The binder covers a surface of helices and loops on the probable ribosomal RNA small subunit methyltransferase A of Natronomonas pharaonis, where hydrophobic patches lie among charged side chains. It is a 68-residue minibinder, and its third helix supplies most of the contact. All structures and changes in binding here are computed, and none has been checked by measurement.

Target sequence: MRDPDALLVRAGVRGDPERDQHFLIDDRVLDRLPGYLPDSADTDHVLEIGGGTGALTDRLLDVADRVTVIERDPGLATFLTDEFADEIEAGSLTVIEGDALEVPLPDFTASVSNLPYGVSSEIAFRLLPEKRPLVLMFQQEFAERMAAEPGTDEYGRLSVTAGHYADVEVVEPVPKEAFSPPPAVESAVVRTTPREPPYEVPDDELFMRLVRAVFTQRRKTMRNAVRNTTHISGIEDAEAVVEAAGEDLMSKRAGNVPPEAFARLAAIAAEVDG

Starting binder: MTQEELEREIRAILQEMRELIADYRAEDGDGDPNLDKFERALDELERSPVSYDTLEQARIALQLLLWY

Here is the predicted structure of the unmutated complex.
């Protein structure tokens, strides 16, 4: 098992906060990350976004048949290619130099990544629709919002949107000292376990627009939020939707509306516009 | 990055945050405690030293606000 501090020395890097580069150096955190994948996860092909100096990559190679690393930094991509030359020759590692938001995603069966926090939400929502198990490092508050339950202060659009694709759990808080250099905020590891939503959504785009729309007016009743945000939701006849949704749902505020009720509202909206 | 470049980048992020908060308030009005938290964070970042720590905190806050 390659030592994270030795990898930093061999790579000749110190991390660059300007480039959102915080290298995970805590051996215990690194060793636990692959184990957060569900026991049933298919580890035939594990995707890592942001390989850094390869500390996590090295652990993933012990549990996966293949690993693909997408690394944006050309110097780090070159270092990974040289450091892991044997694994690349054996066919167990592929290094893609590129932007994870732009390069085509490989066909992967799971992902374990220490994400760059400046674009972590965009990367996460590129991965979640693939419906594969994910173990992702996020800034702590973002992780808490992803996993939040209705009625809590953290519950919002992010909670409903992420929960549409997967069961979302915060599995480990990670102190900033686990990284070199330490980031500005604490971190957390999130596990997402894909599953079919426990509700039906006939139009995913409408569902997502409706959720985004009503959370812009989270202090209003759902009745007023639905009426006032048709420019976001695209609902043509808000009054018909409000009438069909019923008083119980329409008297709540978005923060107290569980995801299945948003799905029911989206189904109503699809029928009214249909 | 020079101090001038760093300050310019921080200021650009804070301006984007200010615009997003204004957009959310236009939809929902004043008095949202979550937006109040973002506004306090913005105010604190404006008073913070020009530094890579401030830049990183601004980037992190913007990520949270984009998914508000």
């Amino acid at each position: 098992m390659r030592d994270p501090d030795a990898l930093l020395v061999r790579a000749g890097v110190r991390g660059d906060p300007e480039r959102d580069q915080h290298f995970l150096i805590d051996d215990r955190v690194l060793d636990r990350l692959p184990g957060y994948l569900p026991d049933s996860a298919d580890t035939d092909h594990v995707l890592e976004i942001g390989g850094g100096t390869g500390a996590l990559t090295d652990r993933l190679l012990d549990v996966a048949d293949r690993v693909t690393v997408i690394e944006r930094d050309p110097g780090l991509a070159t270092f990974l290619t040289d450091e892991f030359a044997d694994e690349i020759e054996a066919g167990s590692l592929t290094v893609i130099e590129g932007d994870a938001l732009e390069v085509p995603l490989p066909d992967f069966t799971a992902s374990v990544s220490n994400l760059p926090y400046g674009v972590s939400s965009e990367i996460a929502f590129r991965l979640l629709p693939e419906k594969r198990p994910l173990v992702l490092m996020f800034q702590q508050e973002f992780a808490e919002r992803m996993a939040a339950e209705p009625g809590t202060d953290e519950y919002g659009r992010l909670s409903v949107t992420a929960g549409h694709y997967a069961d979302v759990e915060v599995v480990e808080p990670v102190p900033k000292e686990a990284f070199s250099p330490p980031p500005a905020v604490e971190s957390a590891v999130v596990r997402t376990t894909p599953r079919e939503p426990p509700y039906e959504v006939p139009d995913d785009e409408l569902f997502m627009r409706l959720v985004r729309a009503v959370f812009t007016q989270r202090r209003k009743t759902m009745r007023n939020a639905v009426r006032n945000t048709t420019h976001i939701s695209g609902i043509e006849d808000a009054e018909a939707v409000v009438e069909a949704a019923g008083e119980d749902l329409m008297s709540k505020r978005a923060g107290n509306v569980p995801p299945e009720a948003f799905a029911r509202l989206a189904a109503i909206a699809a029928e009214v516009d249909g | 990055m020079t101090q001038e470049e760093l300050e310019r980048e921080i200021r650009a992020i804070l301006q984007e945050m200010r615009e997003l908060i204004a957009d959310y308030r236009a939809e929902d009005g004043d008095g949202d405690p979550n937006l109040d938290k973002f506004e306090r964070a913005l105010d604190e970042l404006e008073r913070s030293p020009v530094s890579y720590d401030t830049l990183e905190q601004a980037r992190i806050a913007l990520q949270l606000l984009l998914w508000y």

Each step mutates the current lead, which at first is this starting binder.

Q: Binder Gln63, in helix 3, hydrogen-bonds to target Gly118 and Ser121. Does arginine in place of Gln63 enhance predicted binding?

A: No, it reduces predicted binding and is dropped. No reliable placement of the binder emerges, perhaps because a long, charged side chain fits poorly here.

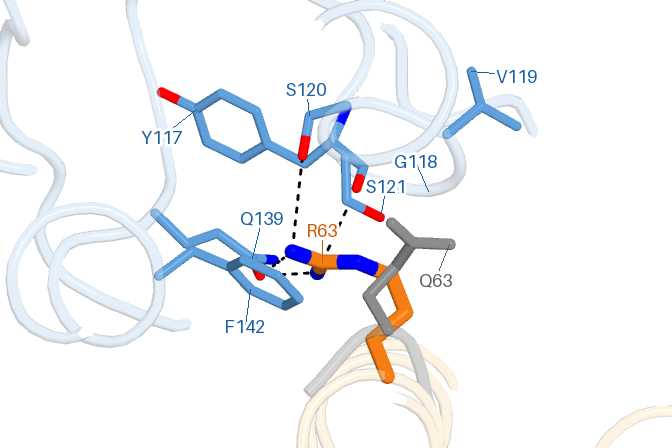
Arginine (orange) in place of binder Gln63 (gray), with target residues including Gly118, Ser121 and Phe142 in blue. The close-ups each come from a single predicted structure, whose polar contacts are dashed; a bond that most other predictions lack is treated as absent in the text.

Q: Binder loop residue Asp32 rests against target Arg219. Is glycine in place of Asp32 expected to make the binder stick better?

A: No, predicted binding stays roughly where it was, so Asp32 remains. Glycine only grazes Arg219, but binder Asp30 gains a salt bridge to it, which may compensate.

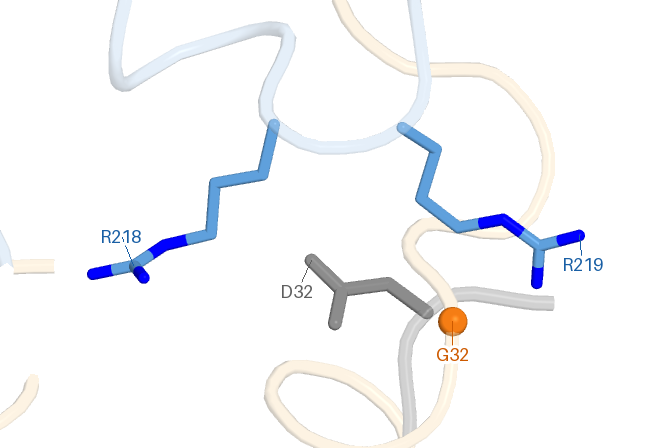
Glycine in place of binder Asp32, beside target Arg218 and Arg219.

Q: Binder Leu64, in helix 3, lies against target Gln139, Glu141, Phe142 and Arg145. Is aspartate in place of Leu64 predicted to give the better binder?

A: No, it is predicted to be far worse and is discarded. The bound arrangement is uncertain, but burying a negative charge beside Phe142 and Glu141 is probably costly.

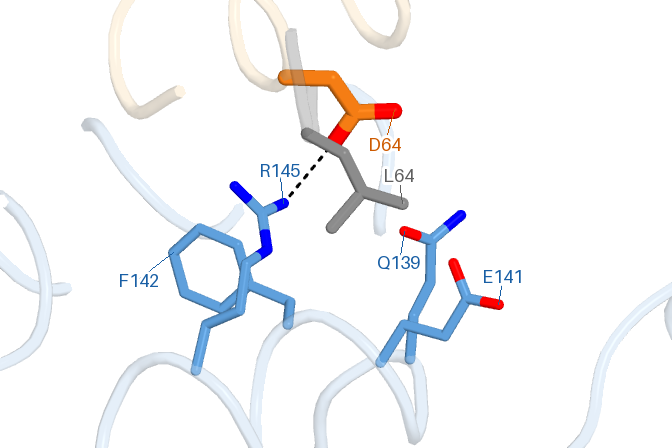
Aspartate in place of binder Leu64, with target Gln139, Glu141, Phe142 and Arg145.

Q: Binder Glu27, in helix 1, touches target Thr216 and hydrogen-bonds to His231 and, through its backbone, Gln217. How does isoleucine in place of Glu27 affect predicted affinity?

A: Negatively, so Glu27 stays. The modelled complex is too uncertain to supply contacts, though a bulky, branched hydrophobe may suit this polar spot poorly.

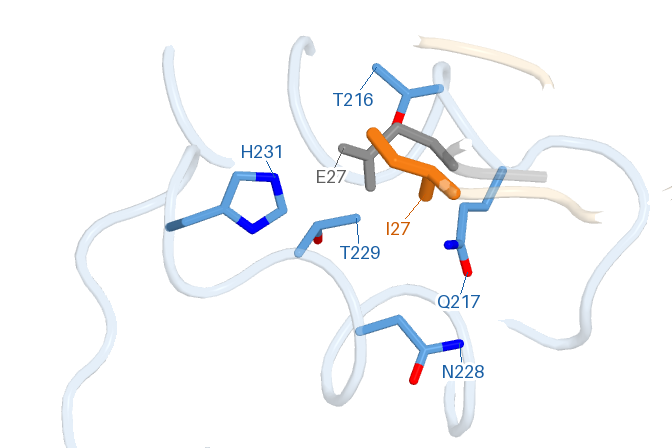
Isoleucine in place of binder Glu27, near target Thr216, Gln217 and His231.

Q: Binder Ile60, in helix 3, sits against target Gln139 and Val185. Does leucine in place of Ile60 enhance predicted binding?

A: Yes, greatly, and this becomes the current lead. Leucine keeps both partners, though a backbone hydrogen bond to Gln139 goes. Binder Tyr52, Asp53 and Gln63 gain contacts with target Pro17, Ala184 and Phe142, respectively, while some others lapse. Branching farther from the backbone may let the helix seat better.

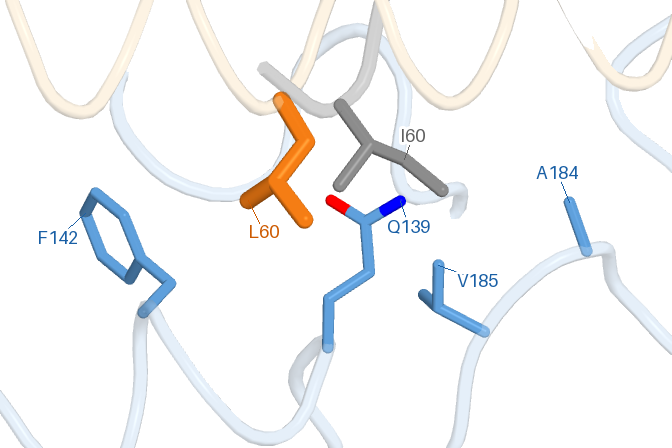
Leucine in place of binder Ile60, with target Gln139, Phe142, Ala184 and Val185.

Q: Binder Asp28, in helix 1, contacts target Thr216 through Lys220, forming a salt bridge with that lysine. Binder Asn34, in helix 2, brushes target Arg218. Are glutamines in place of Asp28 and Asn34 expected to make the binder stick better?

A: Yes, predicted binding improves, and both are kept. Gln28 retains only Gln217, while Gln34 hydrogen-bonds to target Arg145 and the Asp153 backbone. Its longer reach may help, but neither mutation is tested alone.

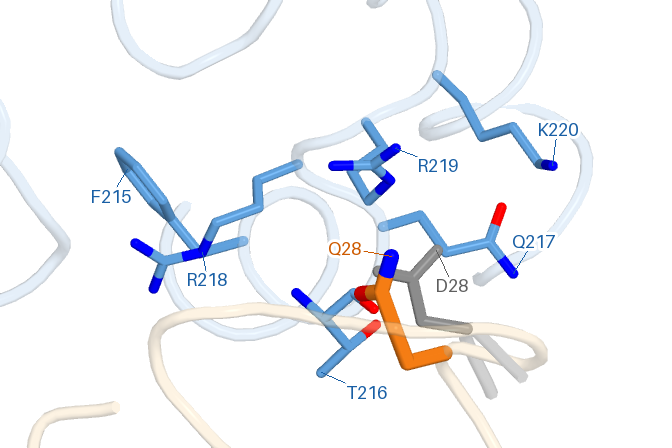
Glutamine in place of binder Asp28, near target Gln217, Arg219 and Lys220.

Q: Binder Pro33 (helix 2) and Arg59 (helix 3) lightly touch target Arg219 and Glu18, respectively, and the backbone of binder Leu66 (helix 3) hydrogen-bonds to target Arg157. Is a better binder predicted with tyrosine in place of Pro33, leucine in place of Arg59 and phenylalanine in place of Leu66?

A: No, a far worse one is predicted, and all three are dropped. Tyr33 and Phe66 keep the old contacts, while Leu59 has no lasting partner. These small differences do not explain the loss.

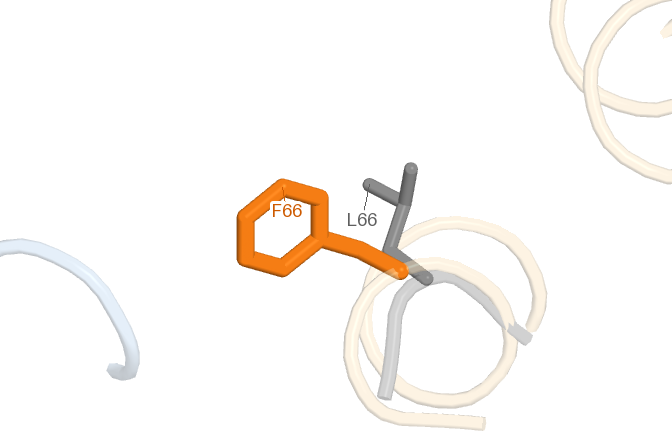
Phenylalanine in place of binder Leu66, with no target residue close enough to draw.

Q: Binder Gln28 leans on target Gln217. Is the predicted effect of arginine in place of Gln28 on affinity positive, negative or null?

A: Strongly negative, so Gln28 stays. The binder finds no dependable position. Unlike aspartate or glutamine, arginine may be repelled by target Arg218, Arg219 and Lys220.

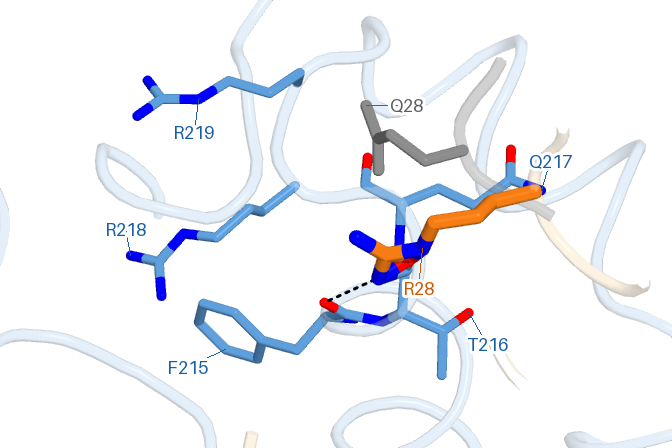
Arginine in place of binder Gln28, beside target Gln217, Arg218 and Arg219.

Q: Binder Glu27 now contacts target Thr216, Gln217, His231 and Ile232, and binder Lys37, in helix 2, sits near the like-charged target Arg145. Do leucines in place of Glu27 and Lys37 enhance predicted binding?

A: No, they sharply reduce it, and neither is kept. Leu27 loses His231 and Ile232, and Leu37 makes no consistent target contact. Any relief of repulsion seems outweighed, though either mutation could be responsible.

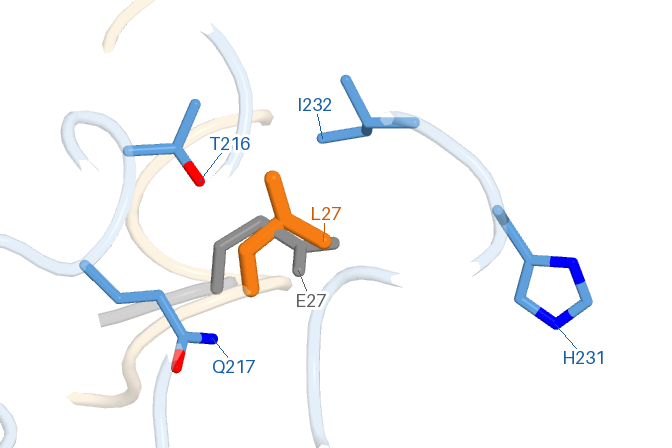
Leucine in place of binder Glu27, with target Thr216, Gln217, His231 and Ile232.

Q: Binder Leu64 now nestles against target Glu141, Phe142 and Arg145. Is proline in place of Leu64 expected to make the binder stick better?

A: No, predicted binding is far worse, and leucine stays. Proline touches only Glu141. Like aspartate, it probably cannot replace leucine's hydrophobic packing, and it may also distort the helix.

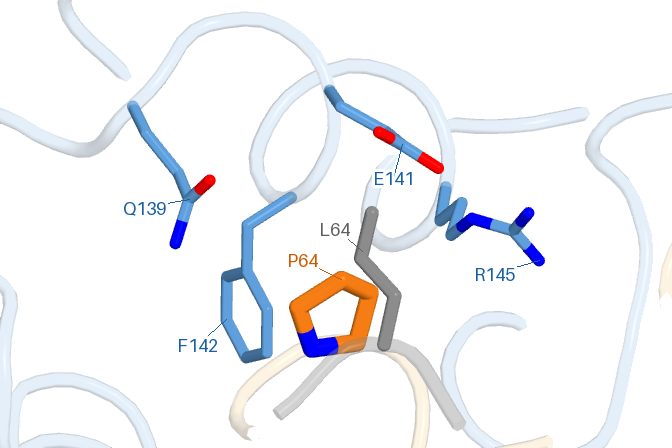
Proline in place of binder Leu64, near target Glu141, Phe142 and Arg145.

Q: Binder Asp53, in helix 3, touches target Ala184. Is tyrosine in place of Asp53 predicted to give the better binder?

A: No, it is predicted to be much worse and is set aside. Tyrosine still touches Ala184, so the contacts leave this result unexplained.

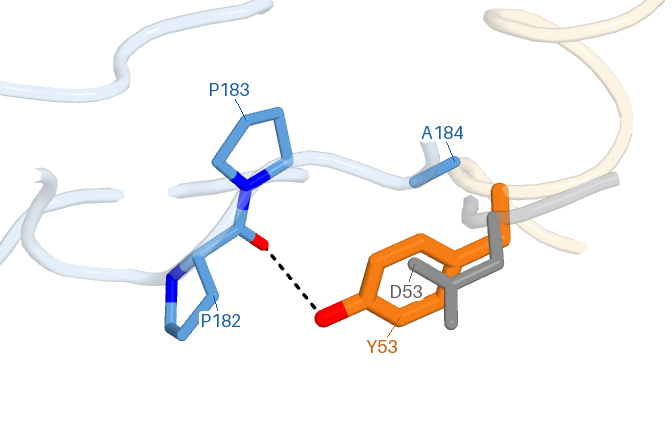
Tyrosine in place of binder Asp53, beside target Pro182, Pro183 and Ala184.

Q: Binder Phe38, in helix 2, just reaches target Arg145. What effect does serine in place of Phe38 have on predicted affinity?

A: A positive one, and Ser38 joins the current lead. Serine has no regular target partner, but binder Gln34 now lies against Arg145, and hydrogen bonds around binder Glu27 and Gln28 rearrange, with the one to target His231 lost. Removing the ring may let nearby residues settle.

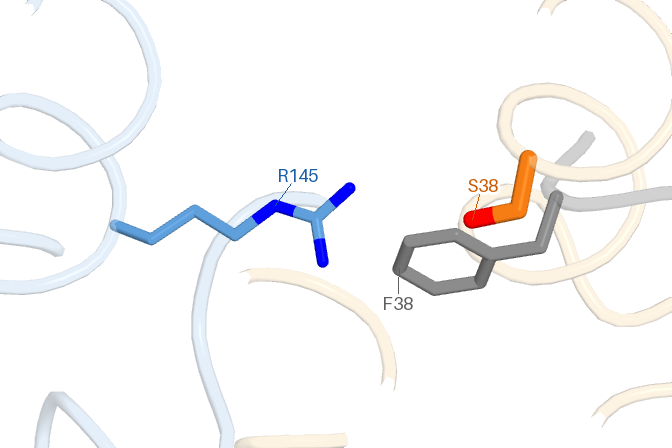
Serine in place of binder Phe38, near target Arg145.

Q: Binder Met17, in helix 1, has no stable target contact. Binder Glu27 contacts target Thr216 and Gln217, and binder Gln63 hydrogen-bonds to target Ser121. Do alanines in place of Met17 and Glu27, with isoleucine in place of Gln63, enhance predicted binding?

A: Yes, and all three carry forward. Ala17 still lacks a partner, the Ala27 backbone hydrogen-bonds to Gln217, and binder Tyr24 meets Thr216. Ile63 lies against target Phe142, a plausible hydrophobic gain, although no single mutation can be credited.

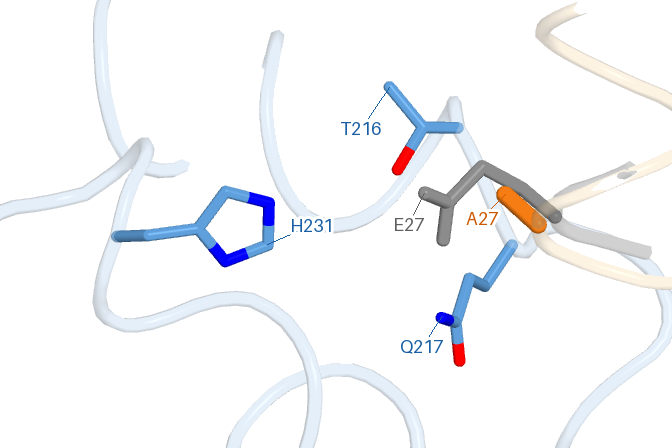
Alanine in place of binder Glu27, with target Thr216, Gln217 and His231.

Q: Binder loop residue Gly31 hydrogen-bonds through its backbone to target Arg219. Is aspartate in place of Gly31 expected to make the binder stick better?

A: No, predicted binding is about the same, so glycine remains. Aspartate keeps the backbone bond but adds no salt bridge, which may be why little changes.

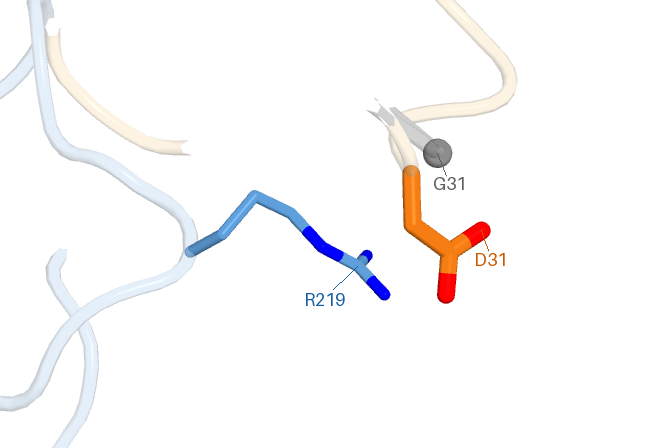
Aspartate in place of binder Gly31, beside target Arg219.

The best design carries Ala17, Ala27, Gln28, Gln34, Ser38, Leu60 and Ile63, and is predicted to bind far better than the start, with a confidently modelled interface.

Final binder: MTQEELEREIRAILQEARELIADYRAAQGDGDPQLDKSERALDELERSPVSYDTLEQARLALILLLWY

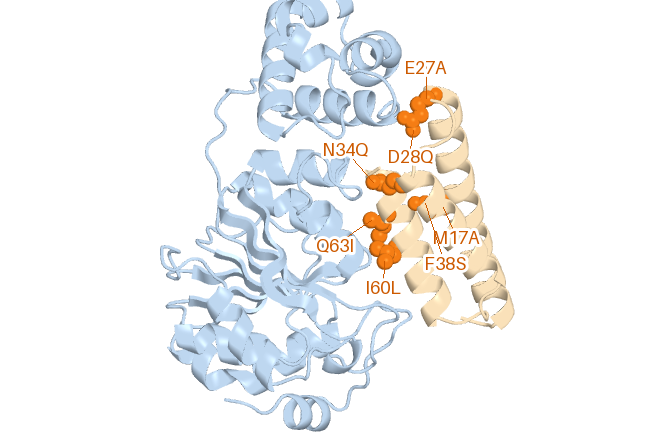
The final complex, with the target pale blue, the binder pale orange and side chains that differ from the start as orange spheres.

The predictions favor a hydrophobic face on binder helix 3, with leucine at 60 against target Gln139 and Val185, and leucine at 64 against target Glu141, Phe142 and Arg145. Binder Ile63, gained alongside other mutations, also meets Phe142. Binder Trp67, never varied, covers target Phe125 and Leu158.

Around this core, they favor neutral polar side chains, judging by the pair of binder Gln28 at the target's basic loop and binder Gln34 at target Arg145. A small residue suits binder position 38, and alanine is accommodated at 27. Offering target Arg219 an acid from binder position 31 or 32 makes little predicted difference. The binder changes they disfavor are arginine at 28 or 63, aspartate or proline at 64, tyrosine at 53, and isoleucine, or possibly leucine, at 27.